A nanobody against an Epilithonimonas NTF2 fold immunity protein

The starting design is a 119-residue nanobody that sits across a helix and neighbouring loops of an NTF2 fold immunity protein from Epilithonimonas. Every structure and binding change here is a computational prediction, not an experimental observation. Numbering runs sequentially along each chain, without an antibody scheme.

Target: MNNETFSEQGSNYPPKPINEAKNAVDIAEDILFNTYGEKNIKRQRPYNLVFQDSYWIINGTKKKAEIGGVFLIILNSKNGKIIKITHGE

Starting nanobody: EVQLVESGGGVVQPGGSLRLSCAASGSITSNYLMAWYRQAPGKQRELVALISSLGYPYSADSVKGRFTISRVNAKDTVYLQMNSLRPEDTALYYCYMRERYGDDSLSYWGQGTLVTVSS

A model of the two together, with the target as the first chain:
């Protein structure tokens, strides 16, 4: 007997498109915290957030006196796929 | 408080498959992600796959195409389907959950389940 390999009950639907900025930020942080460290990413708040051509483009920011780079993440709003993820030094 | 219980680890030959599961129980909010990490002897713990609080799955480059994370929404249970296993996949695999509370979060770890890939 084999049901859905990834979803059994109540989750047989594919994820919805990312239509709201808050959801884009939540997804981005889930990925970024685990990739670049939660403390490091929170320090780059508030983020720059742009929605363009069905993509969410999210950048970290830093104060002028701070040393080091910031993140960039680009998500496809229709399916949540990571198009680009980078972090400066 | 949340408890995470992993199962499904074992010994398998190279090229084989295993399916790990992790059941979460306790007082769980609706805003959480779940993930699988692994730690091989002498190495640092590394992220293998995560499924976001909104249900979007992601896999690390080292396992992309071979491992798939999934979630059963009504059961607070995640799975890791591990295909085409290689000896370098041998590790203790940990279930992980992060719950959000405003700007803060709480993290929970399972005790781990051992996967051994050997001929």
């Amino acid at each position: 007997m084999n049901n859905e390999t990834f979803s059994e009950q109540g989750s047989n639907y594919p994820p919805k498109p990312i239509n709201e900025a808050k959801n884009a930020v939540d997804i981005a942080e889930d990925i970024l915290f685990n990739t670049y460290g939660e403390k490091n990413i929170k320090r780059q708040r508030p983020y720059n957030l742009v929605f363009q051509d069905s993509y969410w483009i999210i950048n970290g920011t830093k104060k002028k006196a701070e040393i080091g780079g910031v993140f960039l993440i680009i998500l496809n709003s229709k399916n949540g796929k990571i198009i680009k993820i980078t972090h400066g030094e | 408080e949340v408890q995470l219980v992993e199962s499904g680890g074992g010994v398998v030959q190279p090229g084989g498959s295993l399916r790990l599961s992790c059941a979460a129980s306790g007082s769980i909010t609706s805003n959480y992600l779940m993930a699988w990490y692994r730690q091989a002897p002498g190495k640092q713990r590394e992220l293998v796959a995560l499924i976001s609080s909104l249900g979007y799955p992601y896999s690390a480059d080292s396992v992309k195409g071979r491992f798939t994370i999934s979630r059963v929404n009504a059961k607070d249970t995640v799975y890791l389907q591990m295909n085409s296993l290689r000896p370098e996949d041998t590790a203790l695999y940990y279930c992980y959950m992060r719950e959000r509370y405003g700007d803060d979060s709480l993290s929970y770890w399972g005790q781990g389940t051992l996967v051994t890939v050997s001929s």

From CDR2, Y56 lies among the target's P15, I18, I27, N79 and G80 and hydrogen-bonds to its K16 backbone. The binder's L54 covers target N23 and I27, and its Y58 covers I27, I31 and I82. Along the helix, the binder's L33, S52 and S53 gather around target D30, while its L50 and Y37 meet N34. From CDR3, R98 reaches the target's F33 and N34, R100 pairs with its E29 and D30, and D103 with its R45. Each step makes one or more swaps in the working design, the best binder so far, and is judged against it.

1. In the presence of S53->P, predicted binding appears diminished. The CDR2 serine makes a backbone hydrogen bond to the target's D30, and the proline variant cannot be placed reliably. Proline has no amide hydrogen to donate and restricts the loop's shape, either of which could explain the loss. Serine stays.

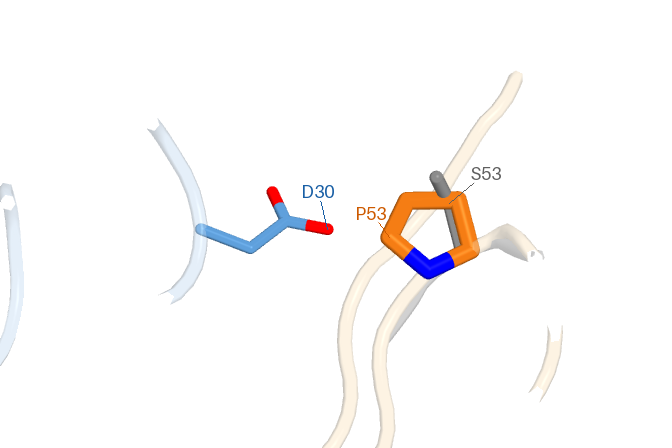
S53->P near target D30, overlaid on the earlier pose, with the old side chain gray, the new one orange and target residues blue. The close-ups each come from a single predicted structure, whose polar contacts are dashed; the text follows the consensus of the predictions, so the two can differ.

2. Taken together, Y96->R, R98->N and D103->Q hurt modelled binding badly. Of these CDR3 residues, Y96 only grazes the target's N34, R98 lies against F33 and hydrogen-bonds to N34, and D103 holds the target's R45 by a salt bridge and K42 through a backbone hydrogen bond. No dependable pose emerges afterwards. The variant gives up both a long side chain and a charge pair, but the blame cannot be divided, and all three swaps are dropped.

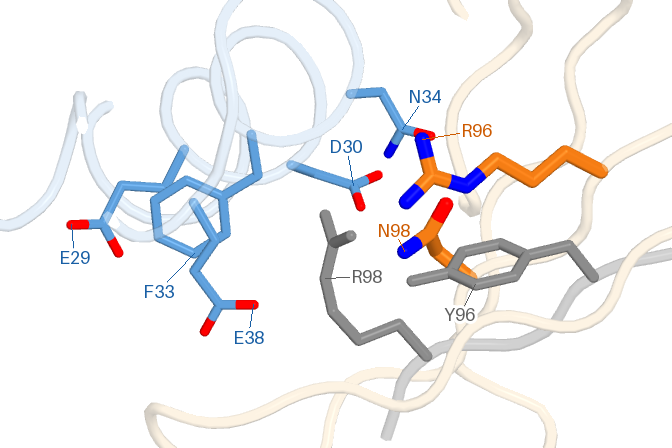
R98->N and Y96->R with the target's D30, F33, N34 and E38.

3. For R98->V alone, predicted affinity declines steeply from the working design. Valine is short, branched and unable to hydrogen-bond through its side chain, so it probably cannot replace arginine's reach to the target's F33 and N34. The complex is too uncertain to show new contacts. Arginine stays.

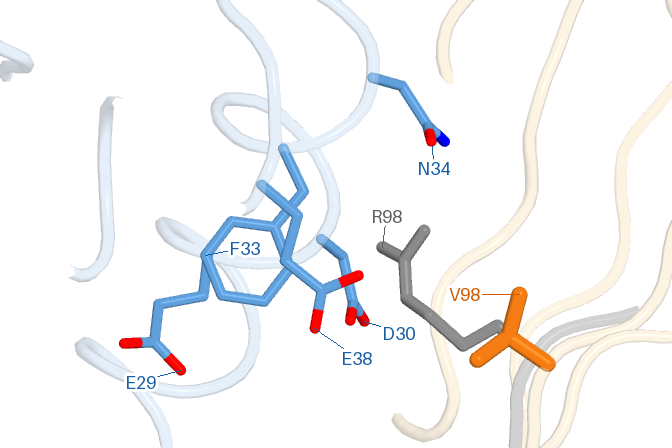
R98->V overlaid on the earlier pose, near target F33, N34 and E38.

4. Engineered into the working design, Y56->R is predicted to loosen binding greatly. The tyrosine ring fills a patch formed by the target's P15, I18, I27, N79 and G80, whereas the arginine variant finds no convincing position. A flexible, charged side chain is presumably a poor substitute for a flat ring on this largely nonpolar surface. The swap is discarded.

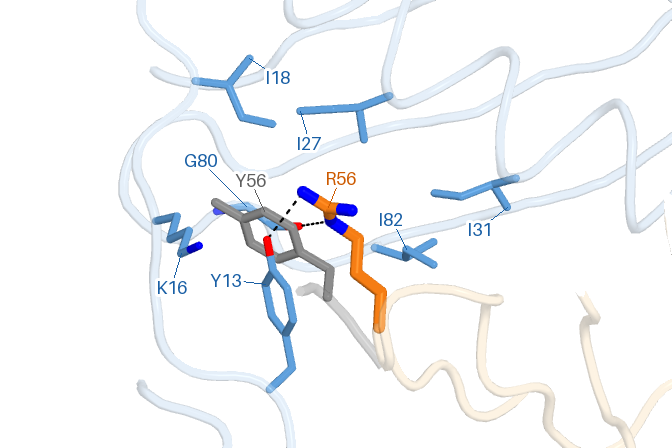
Y56->R among the target's K16, I18, I27 and G80.

5. The computed verdict on R98->L is strongly detrimental. Leucine is longer than valine and might be expected to suit the target's F33, yet again there is no trustworthy pose. The two swaps together suggest that a hydrophobic side chain is not enough here, and that arginine's length or its charged, hydrogen-bonding tip matters on this acidic helix. R98 is retained.

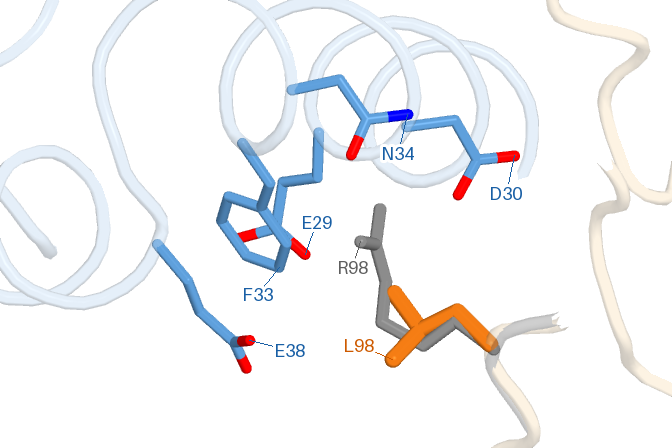
R98->L overlaid on the earlier pose, near target D30, F33 and N34.

6. With L33->A in CDR1, predicted binding appears enhanced. Alanine still touches the target's D30, as leucine did, but the nanobody shifts and its Y58 gains packing against target G80. Trimming a bulky nonpolar group beside a carboxylate may let the surfaces settle together more comfortably, though the contacts do not establish this. A33 enters the working design.

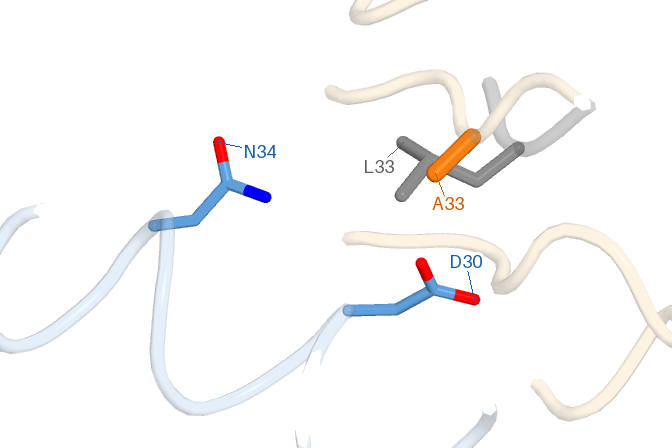
L33->A beside the target's D30 and N34.

7. Putting in L50->R hurts modelled binding severely. The CDR2 leucine spans the target's D30, I31 and N34, while arginine touches only I31. The pose moves, and although the binder's R98 gains a salt bridge to D30, its A33 loses that residue and S53 loses its hydrogen bonds to it. The longer side chain seems to disturb a close fit without itself pairing with the nearby acid. Leucine stays.

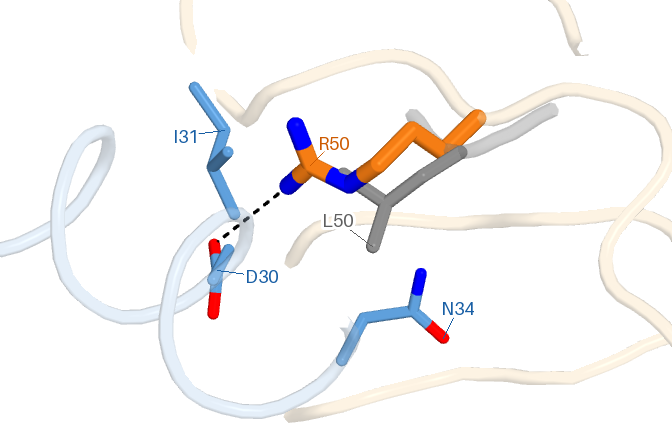
L50->R against the target's D30, I31 and N34.

8. For S52->R, G55->L and D103->V together, predicted affinity falls far below the working design. Beforehand, the small S52 rests against the target's D30, G55 has no lasting contact, and D103 engages target K42 and R45. The variant has no well-defined placement. Crowding at the helix, loss of glycine's flexibility in CDR2 and removal of a salt bridge are all plausible causes, and this step cannot separate them. None of the swaps is kept.

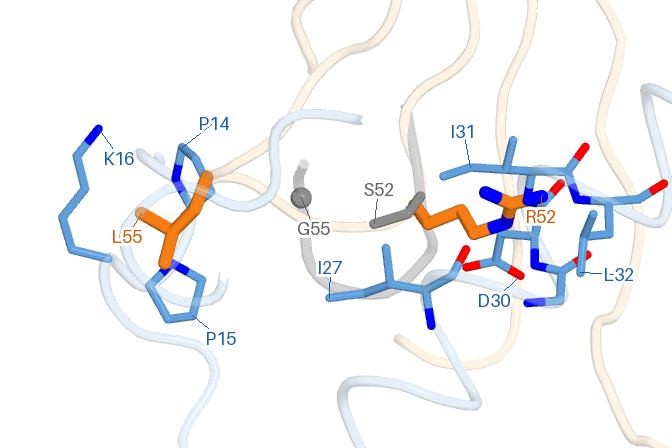
S52->R and G55->L overlaid on the earlier pose, near target P15, K16, I27 and D30.

9. Introducing S53->K is predicted to tighten binding. Serine hydrogen-bonds to the target's D30 through both side chain and backbone. Lysine keeps the backbone bond, packs against D30 and forms salt bridges with both D26 and D30, which lie a helical turn apart. In the adjusted pose, the binder's Y101 also engages D30 and its L54 reaches D26, while Y58 loses its contact with target I27 and its bond to the G80 backbone. A flexible positive side chain appears well matched to this pair of acids, and K53 is carried forward.

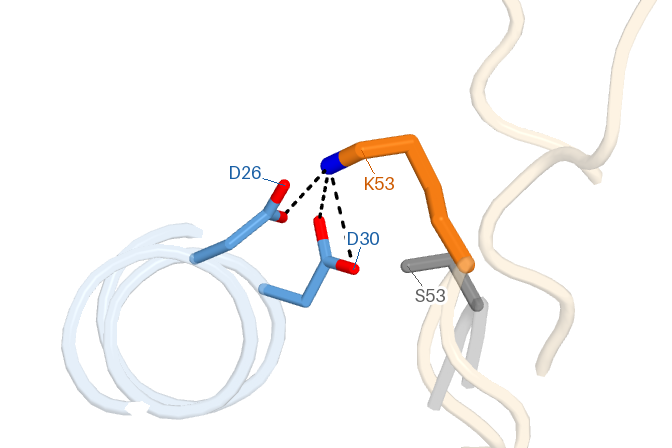
S53->K with the target's D26 and D30.

10. The computed verdict on L54->M, Y56->E and Y58->I together is heavily detrimental. Methionine trades leucine's packing on the target's N23, D26 and I27 for a backbone hydrogen bond to K16. Glutamate bonds to target N23 but gives up tyrosine's contacts with P15, N79 and G80, and isoleucine leaves I31 for I18, I27 and G80 while keeping I82. The binder's K53 also loses its backbone bond to D30. Removing two rings and putting a charge near the target's isoleucines probably spoils the fit of CDR2, though no single swap can be blamed. All are rejected.

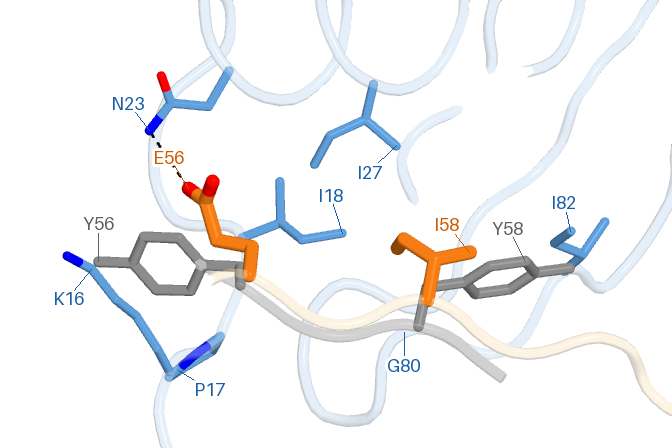
Y56->E and Y58->I near target K16, I18, N23, I27 and I82, with the old binder overlaid on the new pose.

11. In the presence of L50->I, predicted binding appears greatly diminished. Isoleucine keeps leucine's contacts with the target's I31 and N34 but loses D30, and as the pose shifts, the binder's K53 and Y101 stop packing on D30 too. New salt bridges from its R98 and R100 do not compensate. Because the two side chains are isomers, the likely issue is shape, with branching nearer the backbone changing how the nanobody seats on the helix. L50 remains.

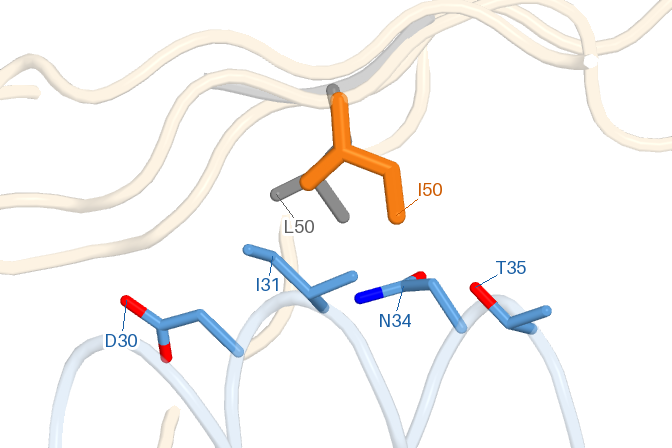
L50->I beside the target's D30, I31 and N34.

12. Making Y101->L in CDR3 hurts modelled binding substantially. The tyrosine hydrogen-bonds to the target's D30 and N34 and lies against D30, F33 and E38, while leucine makes no persistent contact. The nanobody moves and its K53 loses the salt bridge to D30. Tyrosine's combination of ring and hydroxyl seems to support this pose in a way that a shorter, purely nonpolar group cannot. Y101 stays.

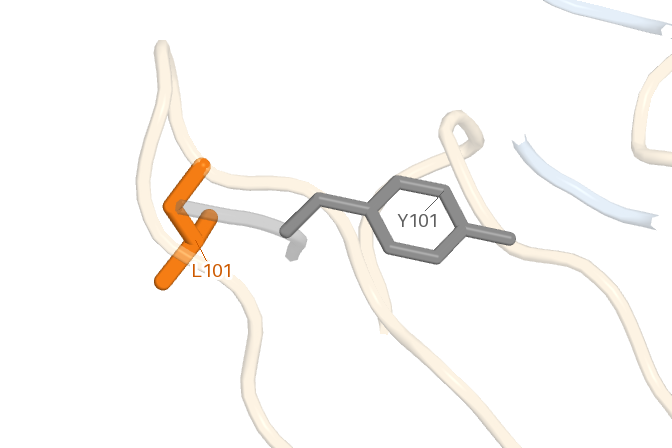
Y101->L with the old binder overlaid on the new pose and no target residue near enough to draw.

13. For K53->Y, L54->Y and Y56->L together, predicted affinity drops sharply. Y53 merely packs on the target's D26, without lysine's salt bridges. Y54 keeps target N23 and I27 and exchanges D26 for K16, while L56 touches only Y13 and G80, leaving most of the old tyrosine's patch and its hydrogen bond. The binder's Y101 also loses D30 and F33. Lost charge pairing and thinner packing probably both contribute, and the working design is unchanged.

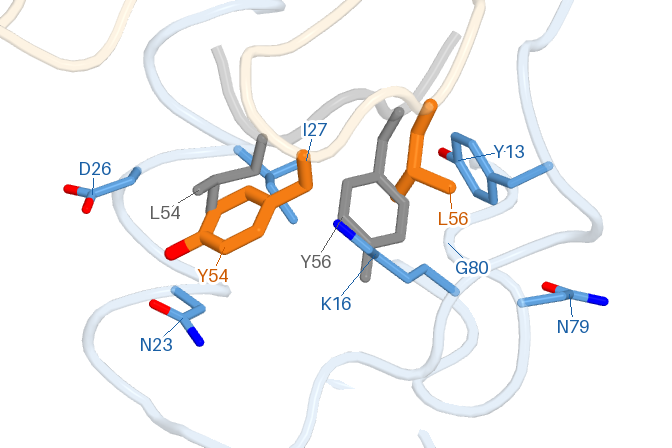
Y56->L and L54->Y among the target's Y13, K16, N23, I27 and G80.

14. Built into the working design, K53->R, R98->E and G102->N are predicted to loosen binding considerably. R53 keeps the salt bridge to the target's D26 and the backbone bond to D30, but loses the D30 salt bridge and comes close to the positive K22. R98 only brushes target N34 at this stage, and glutamate in its place sits near the negative E38. N102 loses glycine's backbone hydrogen bond to that same E38. The like-charge encounters offer a reasonable explanation, but arginine at 53 is not tested alone. The set is dropped.

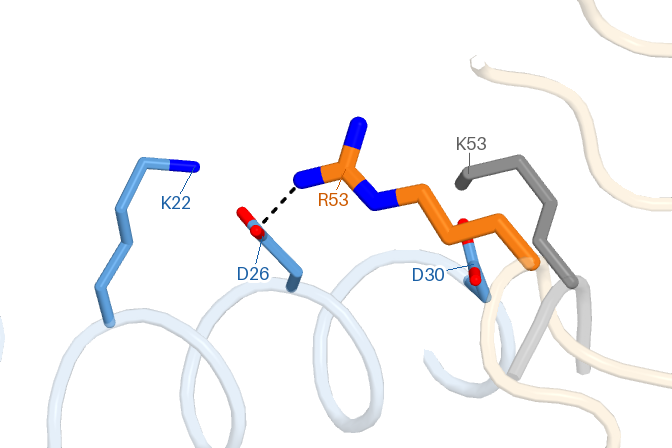
K53->R with the target's K22, D26 and D30.

15. The computed verdict on L54->Q is markedly detrimental. Leucine packs across the target's N23, D26 and I27, whereas glutamine hydrogen-bonds to D26 and packs only on I27. The pose changes, and the binder's K53 and Y101 lose their packing on target D30. The new hydrogen bond apparently does not repay the lost nonpolar coverage, so leucine is kept.

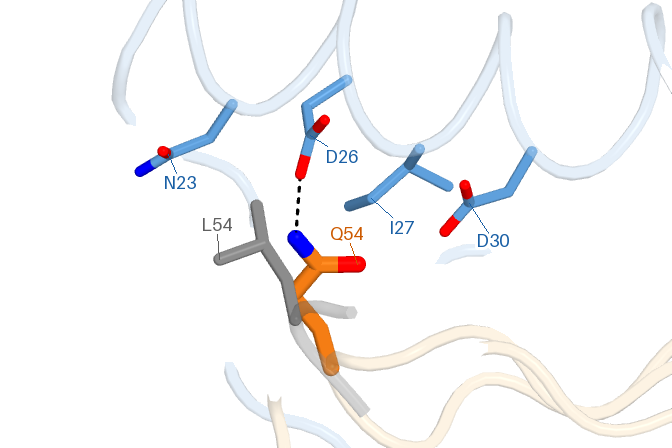
L54->Q against the target's N23, D26 and I27.

16. With Y32->N, Y56->W and S107->N together, predicted binding appears enhanced. Position 32 has no regular target contact before or after, and N107 only skims the target's E38, where serine made no stable contact. Tryptophan keeps tyrosine's packing on target P15, K16, I18, N79 and G80 and the bond to the K16 backbone, exchanging I27 for K78. As the nanobody resettles, its K53 gains contacts with target N23 and D26, while L50 leaves N34 and S52 leaves D30. The broader ring is an appealing explanation, but it is not isolated from the other swaps. All three are carried forward.

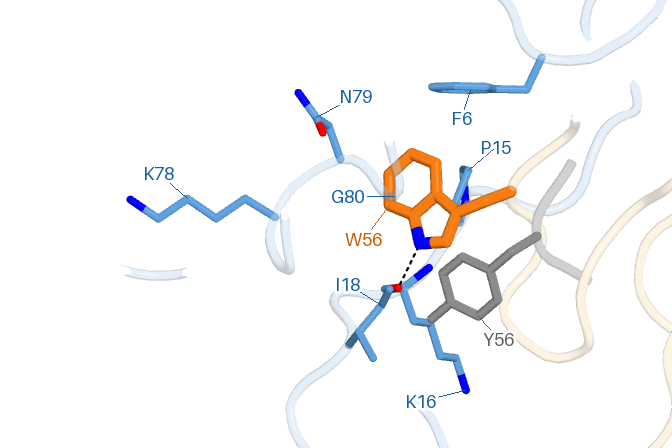
Y56->W among the target's P15, K16, I18, K78, N79 and G80.

17. Substituting L54->E hurts modelled binding a great deal. By now the leucine packs on the target's K16, I18, N23 and I27 and shares a backbone-to-backbone hydrogen bond with K16. Glutamate retains only N23, to which it hydrogen-bonds, and the neighbouring K53 loses its salt bridge to target D26. As with glutamine, a polar tip seems ill suited to this partly hydrophobic spot, and a negative charge near D26 may add to the cost. Leucine stays.

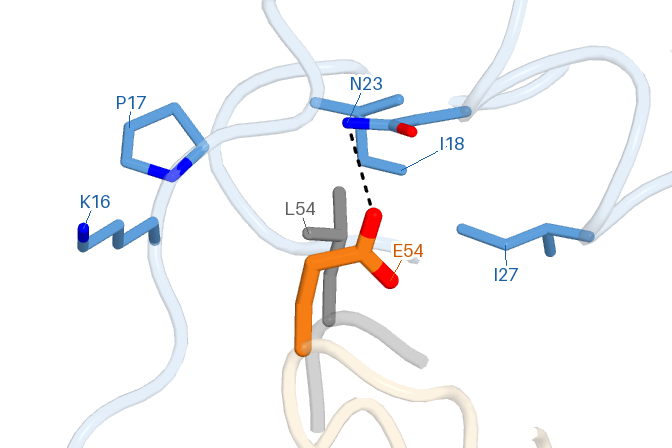
L54->E near the target's K16, I18, N23 and I27.

The best design overall is the one from step 16, carrying Y32->N, L33->A, S53->K, Y56->W and S107->N. It is predicted to bind far better than the start, with a confidently modelled interface.

Final nanobody: EVQLVESGGGVVQPGGSLRLSCAASGSITSNNAMAWYRQAPGKQRELVALISKLGWPYSADSVKGRFTISRVNAKDTVYLQMNSLRPEDTALYYCYMRERYGDDSLNYWGQGTLVTVSS

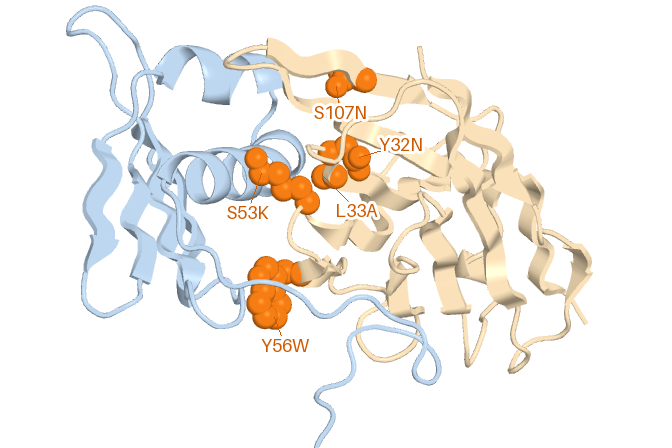
The final complex, with the target pale blue, the binder pale orange and side chains that differ from the start as orange spheres.

The predictions favor a binder that covers the target's nonpolar patch with CDR2 and meets its acidic helix with positive charge. On the patch, they favor a large aromatic at binder position 56, against target P15, I18 and the K78 to G80 loop, and leucine at 54, against I18, N23 and I27. The binder's Y58 extends this cover to target I31 and I82, although it is never varied alone.

Along the helix, they favor a small residue at binder position 33, leucine's particular shape at 50, and lysine at 53, which ends up paired with target D26. Arginine is preferred at 98, where it finally lies on target F33 and bridges to D30 and E38. The binder's R100, never swapped, pairs with target D26, E29 and D30. Tyrosine is favored over leucine at 101, though it is not among the final pose's contacts.

The swaps to avoid, on these predictions, are proline at 53, glutamine or glutamate at 54, arginine at 50 or 56, isoleucine at 50, and aliphatic replacements at 98. Extra salt bridges do not by themselves signal progress, since several variants gain them and still fare much worse as the packing around target D30 comes apart.